The target is a VRR-NUC domain-containing protein, a member of a family of nucleases. Its binding site combines several strands with neighbouring helices and loops, and the starting design, a 79-residue minibinder, meets it mainly through helices 1 and 3.

Target sequence: MNEEAVTSHVRLAYADIGPLWRNNVGVLKDQRGVPVRFGLANESANMNREIKSSDWIGITPVTAYLQSCGWVTLGVFTALEMKKTDWQFKPGDPHTDAQAKFHALVREAGGFAGFVTKPEDIHSIIRRG

Starting binder sequence: MKVKLTPEEKKELSPYLDGADIQVLLAAMVPENSDDKEKRKGGRKIRKLAKAIKDAGDDDDKKAENVVKFTKIAFSLPS

Predicted complex (target, then binder):
Amino acid sequence: MNEEAVTSHVRLAYADIGPLWRNNVGVLKDQRGVPVRFGLANESANMNREIKSSDWIGITPVTAYLQSCGWVTLGVFTALEMKKTDWQFKPGDPHTDAQAKFHALVREAGGFAGFVTKPEDIHSIIRRG
Amino acid sequence: MKVKLTPEEKKELSPYLDGADIQVLLAAMVPENSDDKEKRKGGRKIRKLAKAIKDAGDDDDKKAENVVKFTKIAFSLPS
Repeated sequence: MNEEAVTSHVRLAYADIGPLWRNNVGVLKDQRGVPVRFGLANESANMNREIKSSDWIGITPVTAYLQSCGWVTLGVFTALEMKKTDWQFKPGDPHTDAQAKFHALVREAGGFAGFVTKPEDIHSIIRRG
Repeated sequence: MKVKLTPEEKKELSPYLDGADIQVLLAAMVPENSDDKEKRKGGRKIRKLAKAIKDAGDDDDKKAENVVKFTKIAFSLPS
């Protein structure tokens, strides 16, 4: 499957988990008419050109039982990068390395992130540690 | 609803609370100037909650409470 077909299948499977939004980098303009990069990629001048946010941003529910108030759901920031079915990670590709750096920052912040080539990859990404 | 975390609950949830500041990135996905009044209202709520999560700092009870509220609103937004 090409990337568009993978995206459609992954979106359908993720619909049973939580909301998922397209991250339209450079498509929306701010009040000055300039394309706006989203916050994490713009937090450091040193990193802004080396980090690429994922195309799809969502929220994964994590349930917990709290003594004070019973069952609650905590939404966990989730970042998915869709790739065609036979895609393999190649270290040294600047675009792919920048995407992987964003995924690492998300994971360090307690979120879920990764590359997906099929719907089954979702569960490896959102696994509660 | 009021959240008071036990020490064990704080340890279990700390991965999700320590980095909860990244929730501000989700708020950026909702345009401030949408023509749809309900999208604007939902976006203002989620931005306020994202700020409240960040402002809670090391207050894990308050941070967890705001993340729970944030989650409820985020699941109500159109996607």

All structures and binding effects here are computed predictions, not laboratory measurements. Each trial makes one mutation in the parent, meaning the best binder so far.

## Trial 1: position 16

What happens when the binder's tyrosine 16, in helix 1, is changed to aspartate?

Prediction: A large loss. Tyr16 rests against the target's Val62, Val76 and Arg128, whereas the variant cannot be placed on the target with confidence. A short, charged side chain probably cannot replace the ring's cover over the two valines. The parent stays.

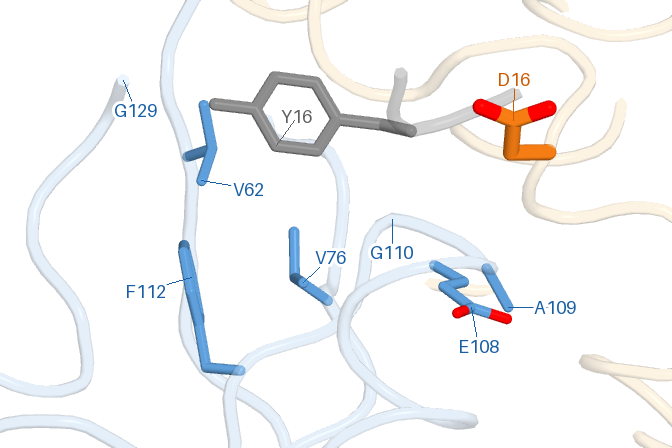
Tyrosine 16 (old, gray) to aspartate (new, orange), overlaid on the parent's pose, with target residues including Val62 and Val76 in blue. Here and below, any dashes link polar atoms that lie close in one sampled model; the discussion ignores those that don't recur across predictions.

## Trial 2: position 23

How does the binder respond to glutamine 23 to leucine, in helix 1?

Prediction: It is expected to be a much stronger binder. Gln23 hydrogen-bonds to the backbone of target Gly75; leucine gives that up and packs against target Phe77. Binder Val24 also gains contact with target Phe38, and binder Leu25 and Met29 with target Leu28. Burying a nonpolar side chain here seems worth more than the hydrogen bond. This variant becomes the parent.

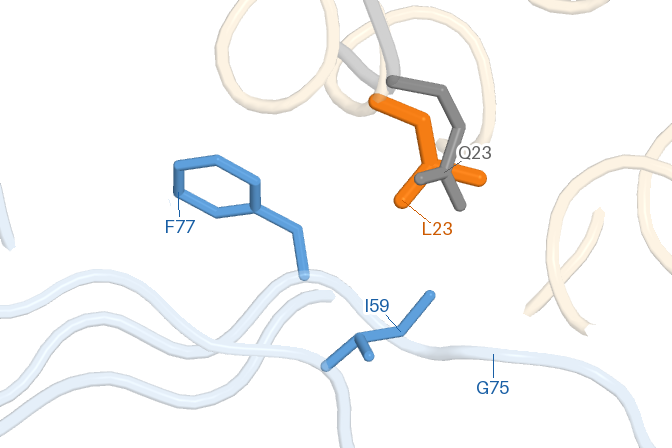
Glutamine 23 to leucine, with target Ile59, Gly75 and Phe77.

## Trial 3: position 26

What follows from leucine 26 to valine, in helix 1?

Prediction: Little change is expected. Leu26 touches the target's Trp21, Ile57, Ile59 and Phe77. The shorter valine keeps all but Ile57, while binder Ala74 loses target Ile59. The remaining hydrophobic packing appears sufficient. Leucine is retained.

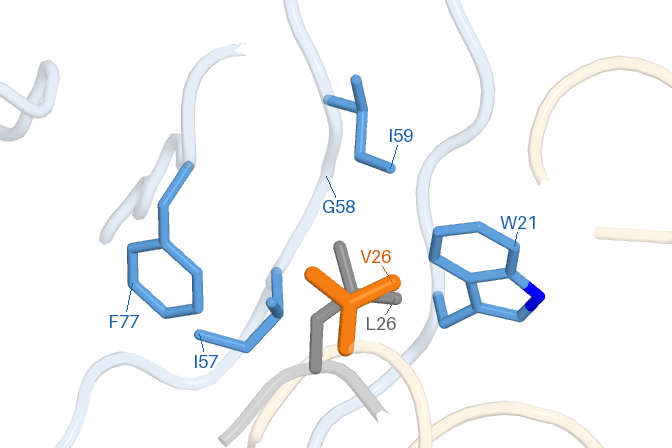
Leucine 26 to valine, with target Trp21, Ile57, Ile59 and Phe77.

## Trial 4: position 24

What is the effect of valine 24 to isoleucine, in helix 1?

Prediction: Modelled binding stays about level. Both side chains lie against target Phe38, and isoleucine's extra carbon finds no new partner. The parent keeps valine.

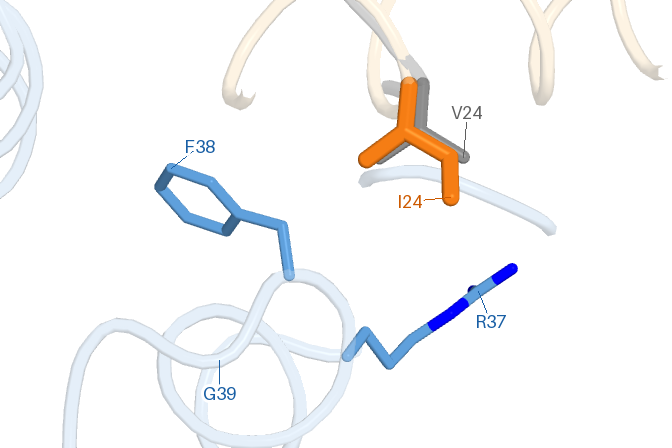
Valine 24 to isoleucine, with target Arg37 and Phe38.

## Trial 5: position 21

How does aspartate 21 to leucine, in helix 1, fare?

Prediction: It is expected to be a far weaker binder. Neither residue makes a lasting contact with the target, so local contacts do not explain the result. Elsewhere, binder Val3, Val24 and Leu25 lose target Leu66, Phe38 and Leu28, respectively, which suggests an indirect effect on how the binder sits. Aspartate stays.

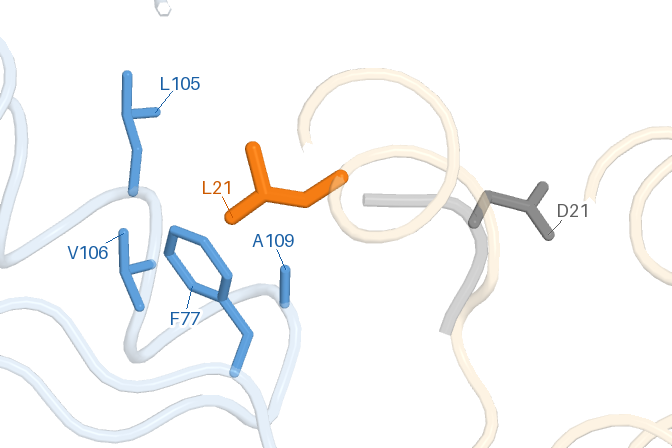
Aspartate 21 to leucine, with the parent overlaid on the new pose, and target Phe77, Leu105, Val106 and Ala109.

## Trial 6: position 13

What does leucine 13 to isoleucine do in helix 1?

Prediction: No real change is computed. Either isomer packs against target Leu74. Binder Tyr16 gains contact with that same leucine, while binder Val3 loses target Leu66. The branching at position 13 seems to matter little, and the mutation is not kept.

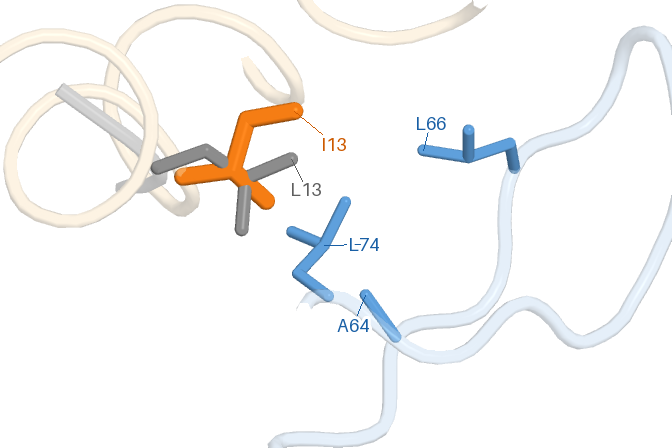
Leucine 13 to isoleucine, with target Ala64, Leu66 and Leu74.

## Trial 7: position 26

What comes of leucine 26 to isoleucine?

Prediction: The variant is expected to match the parent. Like valine, isoleucine holds the target's Trp21, Ile59 and Phe77 but misses Ile57, again suggesting that this contact is dispensable. The parent is unchanged.

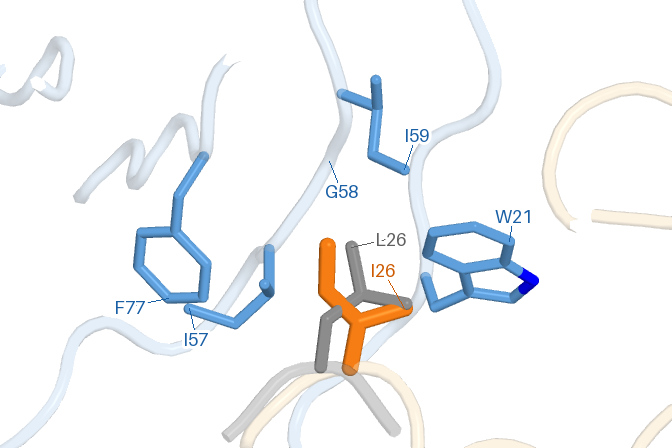
Leucine 26 to isoleucine, with target Trp21, Ile57, Ile59 and Phe77.

## Trial 8: position 25

How does leucine 25 to arginine, in helix 1, affect the binder?

Prediction: A loss is predicted. Leu25 sits among the target's Leu28, Phe38, Phe77 and Phe102. Arginine trades this packing for a salt bridge with target Glu43, and binder Ile22 and Val24 lose target Ala109 and Phe38, respectively. The ion pair probably cannot repay the lost hydrophobic burial. Leucine remains.

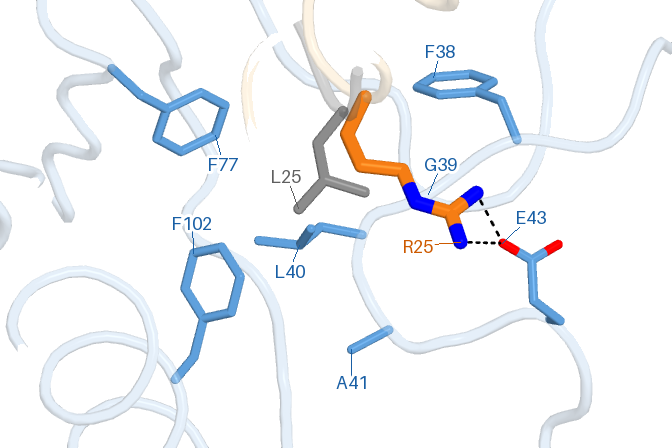
Leucine 25 to arginine, with target Phe38, Glu43, Phe77 and Phe102.

## Trial 9: position 31

What results from proline 31 to leucine, in helix 1?

Prediction: A gain is predicted. Pro31 has no consistent target partner, but leucine reaches target Trp21, and the binder settles into a different pose. Binder Asp21 now forms a salt bridge with target Arg37, binder Pro15 meets target Arg128, and binder Tyr16 meets target Leu74. In exchange, binder Val3 loses target Leu66, and binder Ile22 leaves target Phe77 and Val106.

Covering the tryptophan ring may drive the gain, although removing proline also frees the backbone, and the two effects cannot be separated. The new parent carries both Leu23 and Leu31.

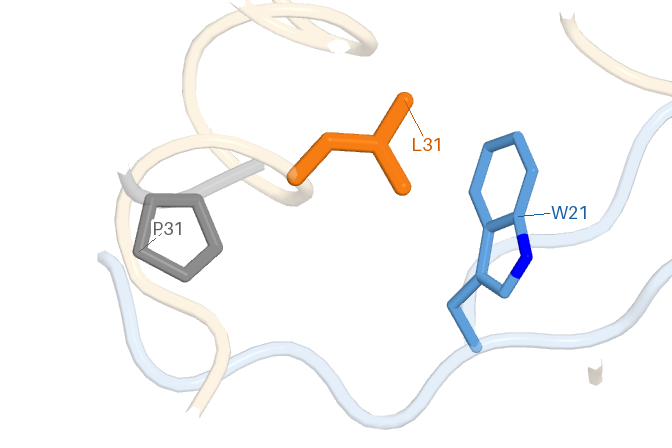
Proline 31 to leucine, with the previous parent overlaid on the new pose, and target Trp21.

## Trial 10: position 22

What happens with isoleucine 22 to phenylalanine, in helix 1?

Prediction: Expected binding hardly moves. Ile22 touches the target's Val34, Arg37 and Phe38. The aromatic ring keeps Phe38 and swaps the other two for target Ala109, apparently an even exchange of packing. Isoleucine is kept.

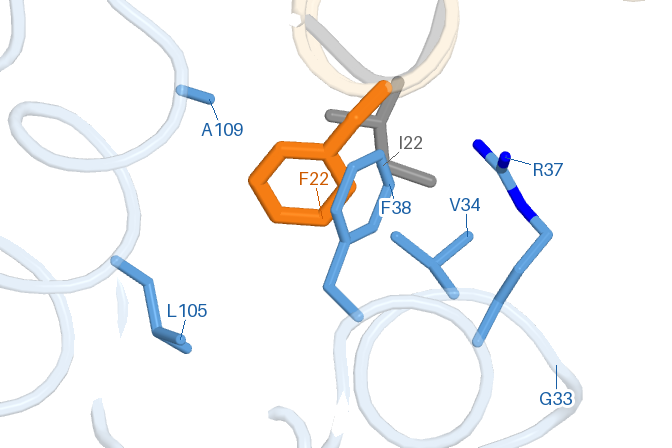
Isoleucine 22 to phenylalanine, with target Val34, Arg37, Phe38 and Ala109.

## Trial 11: position 47

How does arginine 47 to isoleucine, in helix 2, turn out?

Prediction: Neither a gain nor a loss is expected. Binder Arg47 lies near the like charge of target Arg32; isoleucine removes that pairing but finds no partner. Binder Leu25 gains target Phe38, while binder Asp21 loses its salt bridge and binder Ile22 loses target Val34 and Arg37. Any repulsion may be weak, or its relief offset by these losses. The parent stands.

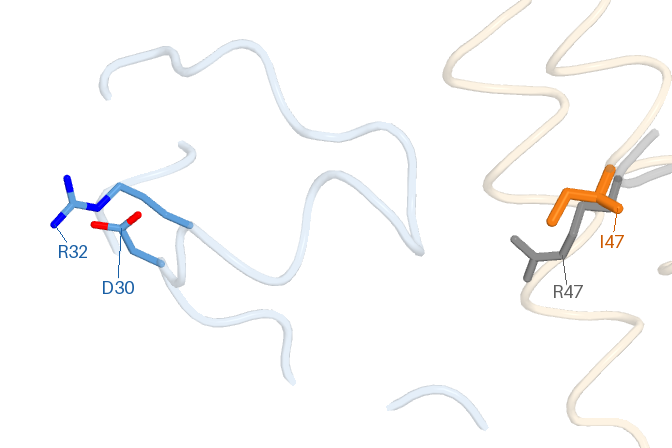
Arginine 47 to isoleucine, with target Asp30 and Arg32.

## Trial 12: position 74

What is the outcome of alanine 74 to lysine, in helix 3?

Prediction: This is expected to be a weaker binder. Lysine touches the same target residues as alanine, Trp21 and Ile59. However, binder Ser79 loses its hydrogen bond to the backbone of target Leu20, and binder Ile22 loses target Val34. A long, charged side chain may fit poorly against this nonpolar surface. Alanine stays.

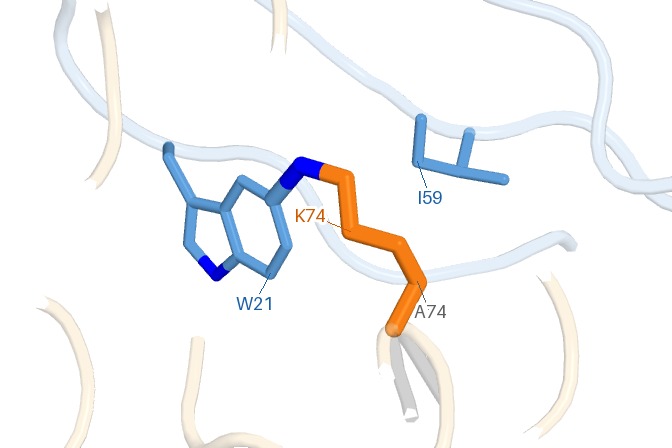
Alanine 74 to lysine, with target Trp21 and Ile59.

## Trial 13: position 77

What does leucine 77 to glutamate do in the binder's C-terminal loop?

Prediction: The computed effect is negligible. Glutamate lies against target Trp21 as leucine does, perhaps with its charged tip left in solvent. Binder Val30 gains contact with that tryptophan as binder Lys39 loses it, and binder Ile22 loses target Val34. The mutation is not carried forward.

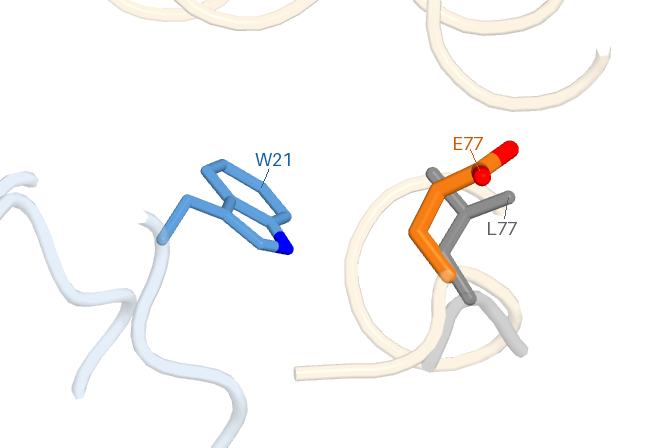
Leucine 77 to glutamate, with target Trp21.

## Trial 14: position 67

How does the binder take valine 67 to isoleucine, in helix 3?

Prediction: It should bind about as well as the parent. Both residues pack against target Leu74. Binder Tyr16 loses that leucine, and binder Asp21 and Ile22 lose target Arg37, at no evident net cost. Valine is retained.

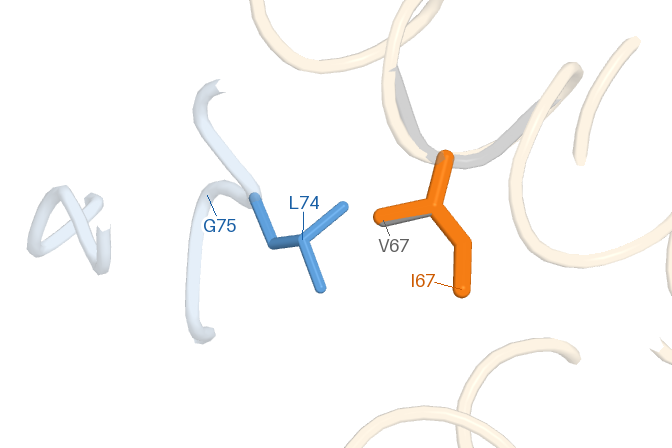
Valine 67 to isoleucine, with target Leu74 and Gly75.

## Trial 15: position 19

What follows from glycine 19 to lysine, in helix 1?

Prediction: Modelled binding is essentially unchanged. Gly19 only grazes the target's Arg37 and Ala109, while lysine packs against Ala109 and forms a salt bridge with target Glu108. Binder Asp21 loses its own salt bridge, however, and binder Ile22 loses target Val34, so the changes may cancel. Glycine remains.

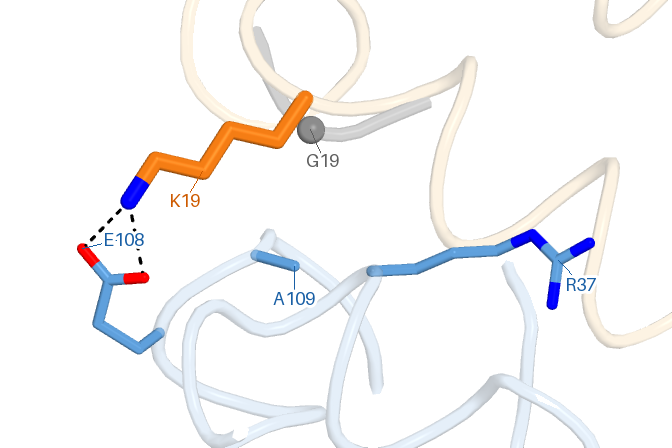
Glycine 19 to lysine, with target Arg37, Glu108 and Ala109.

## Trial 16: position 16

What is the effect of tyrosine 16 to glutamate?

Prediction: The predicted loss is large. In this parent, Tyr16 covers the target's Val62, Leu74, Val76 and Arg128. With glutamate, as with aspartate, no reliable binding arrangement emerges. Although an acid could in principle pair with arginine, this mostly hydrophobic patch seems to need the ring's broad surface. Tyrosine stays.

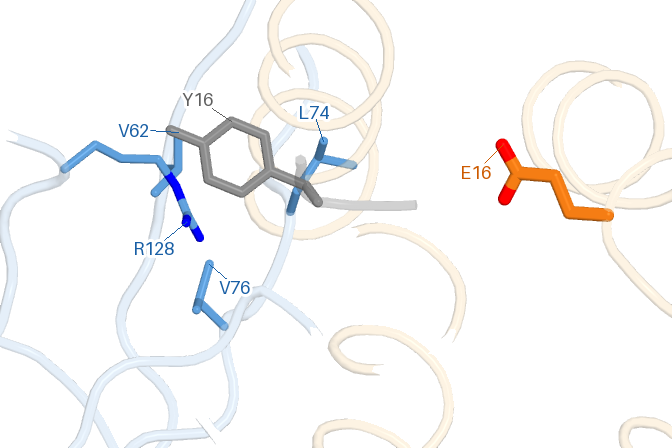
Tyrosine 16 to glutamate, overlaid on the parent's pose, with target Val62, Leu74, Val76 and Arg128.

## Trial 17: position 26

How does leucine 26 to phenylalanine compare with the parent?

Prediction: The two are expected to bind similarly. Since the pose change, Leu26 faces the target's Val34, Phe77 and Phe102. Phenylalanine keeps both aromatic partners, but neither it nor binder Ile22 touches Val34. Position 26 appears to accept hydrophobic side chains of varied size. Leucine is kept.

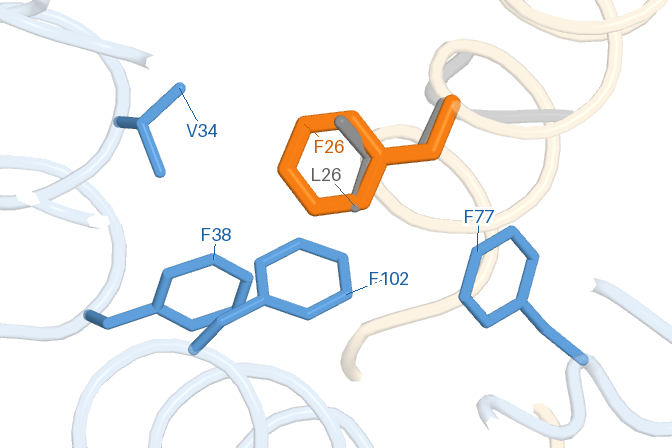
Leucine 26 to phenylalanine, with target Val34, Phe77 and Phe102.

## Trial 18: position 13

What comes of leucine 13 to methionine?

Prediction: No appreciable difference is expected. Methionine preserves the contact with target Leu74, as isoleucine does, so a medium-sized nonpolar side chain seems to be enough. The parent is unchanged.

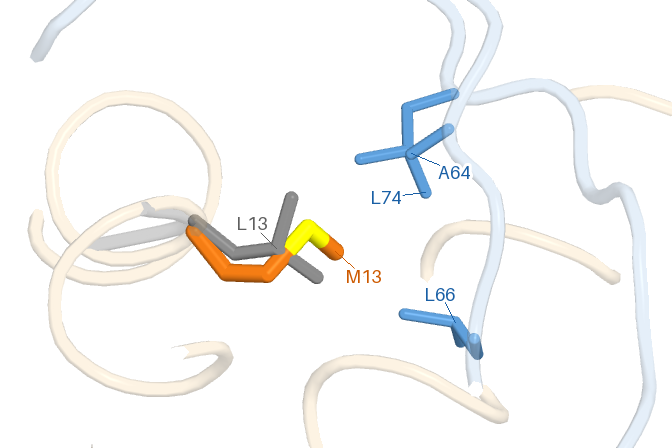
Leucine 13 to methionine, with target Ala64, Leu66 and Leu74.

## The resulting design

The best design is the variant from trial 9, combining glutamine 23 to leucine with proline 31 to leucine. It is expected to be a far stronger binder than the starting design, and its interface is predicted with confidence.

Final binder sequence: MKVKLTPEEKKELSPYLDGADILVLLAAMVLENSDDKEKRKGGRKIRKLAKAIKDAGDDDDKKAENVVKFTKIAFSLPS

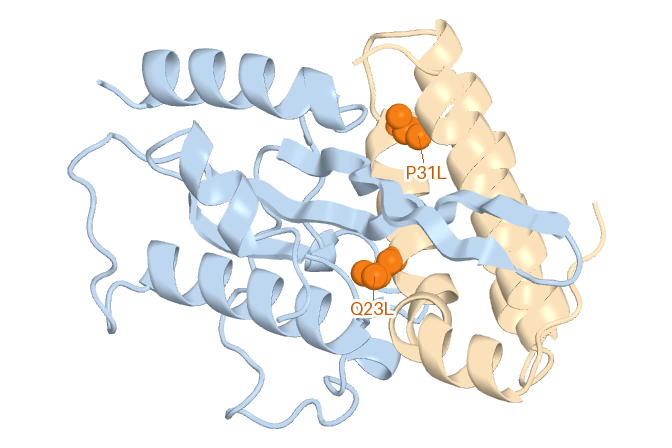
The final complex, with the target in pale blue, the binder in pale orange and the side chains that differ from the start as orange spheres.

The predictions favor a binder that covers this target's hydrophobic surface. On helix 1, they favor tyrosine at position 16 over target Val62, Leu74 and Val76; leucine at 23 against target Phe77, Val106 and Ala109; and leucine at 31 against target Trp21. Binder positions 13, 22, 24, 26 and 67 accept the nonpolar alternatives tried. On helix 3, alanine is preferred to lysine at 74, while the untested Phe70, Thr71 and Phe75 complete the modelled packing around target Ile59 and Gly75.

The predictions disfavor acids at binder position 16, leucine in place of Asp21 and, at least in the earlier pose, arginine at 25. Adding a salt bridge or removing a like-charge pair brings no predicted gain in these trials. What they favor most is well-placed nonpolar side chains against the target's aromatic rings.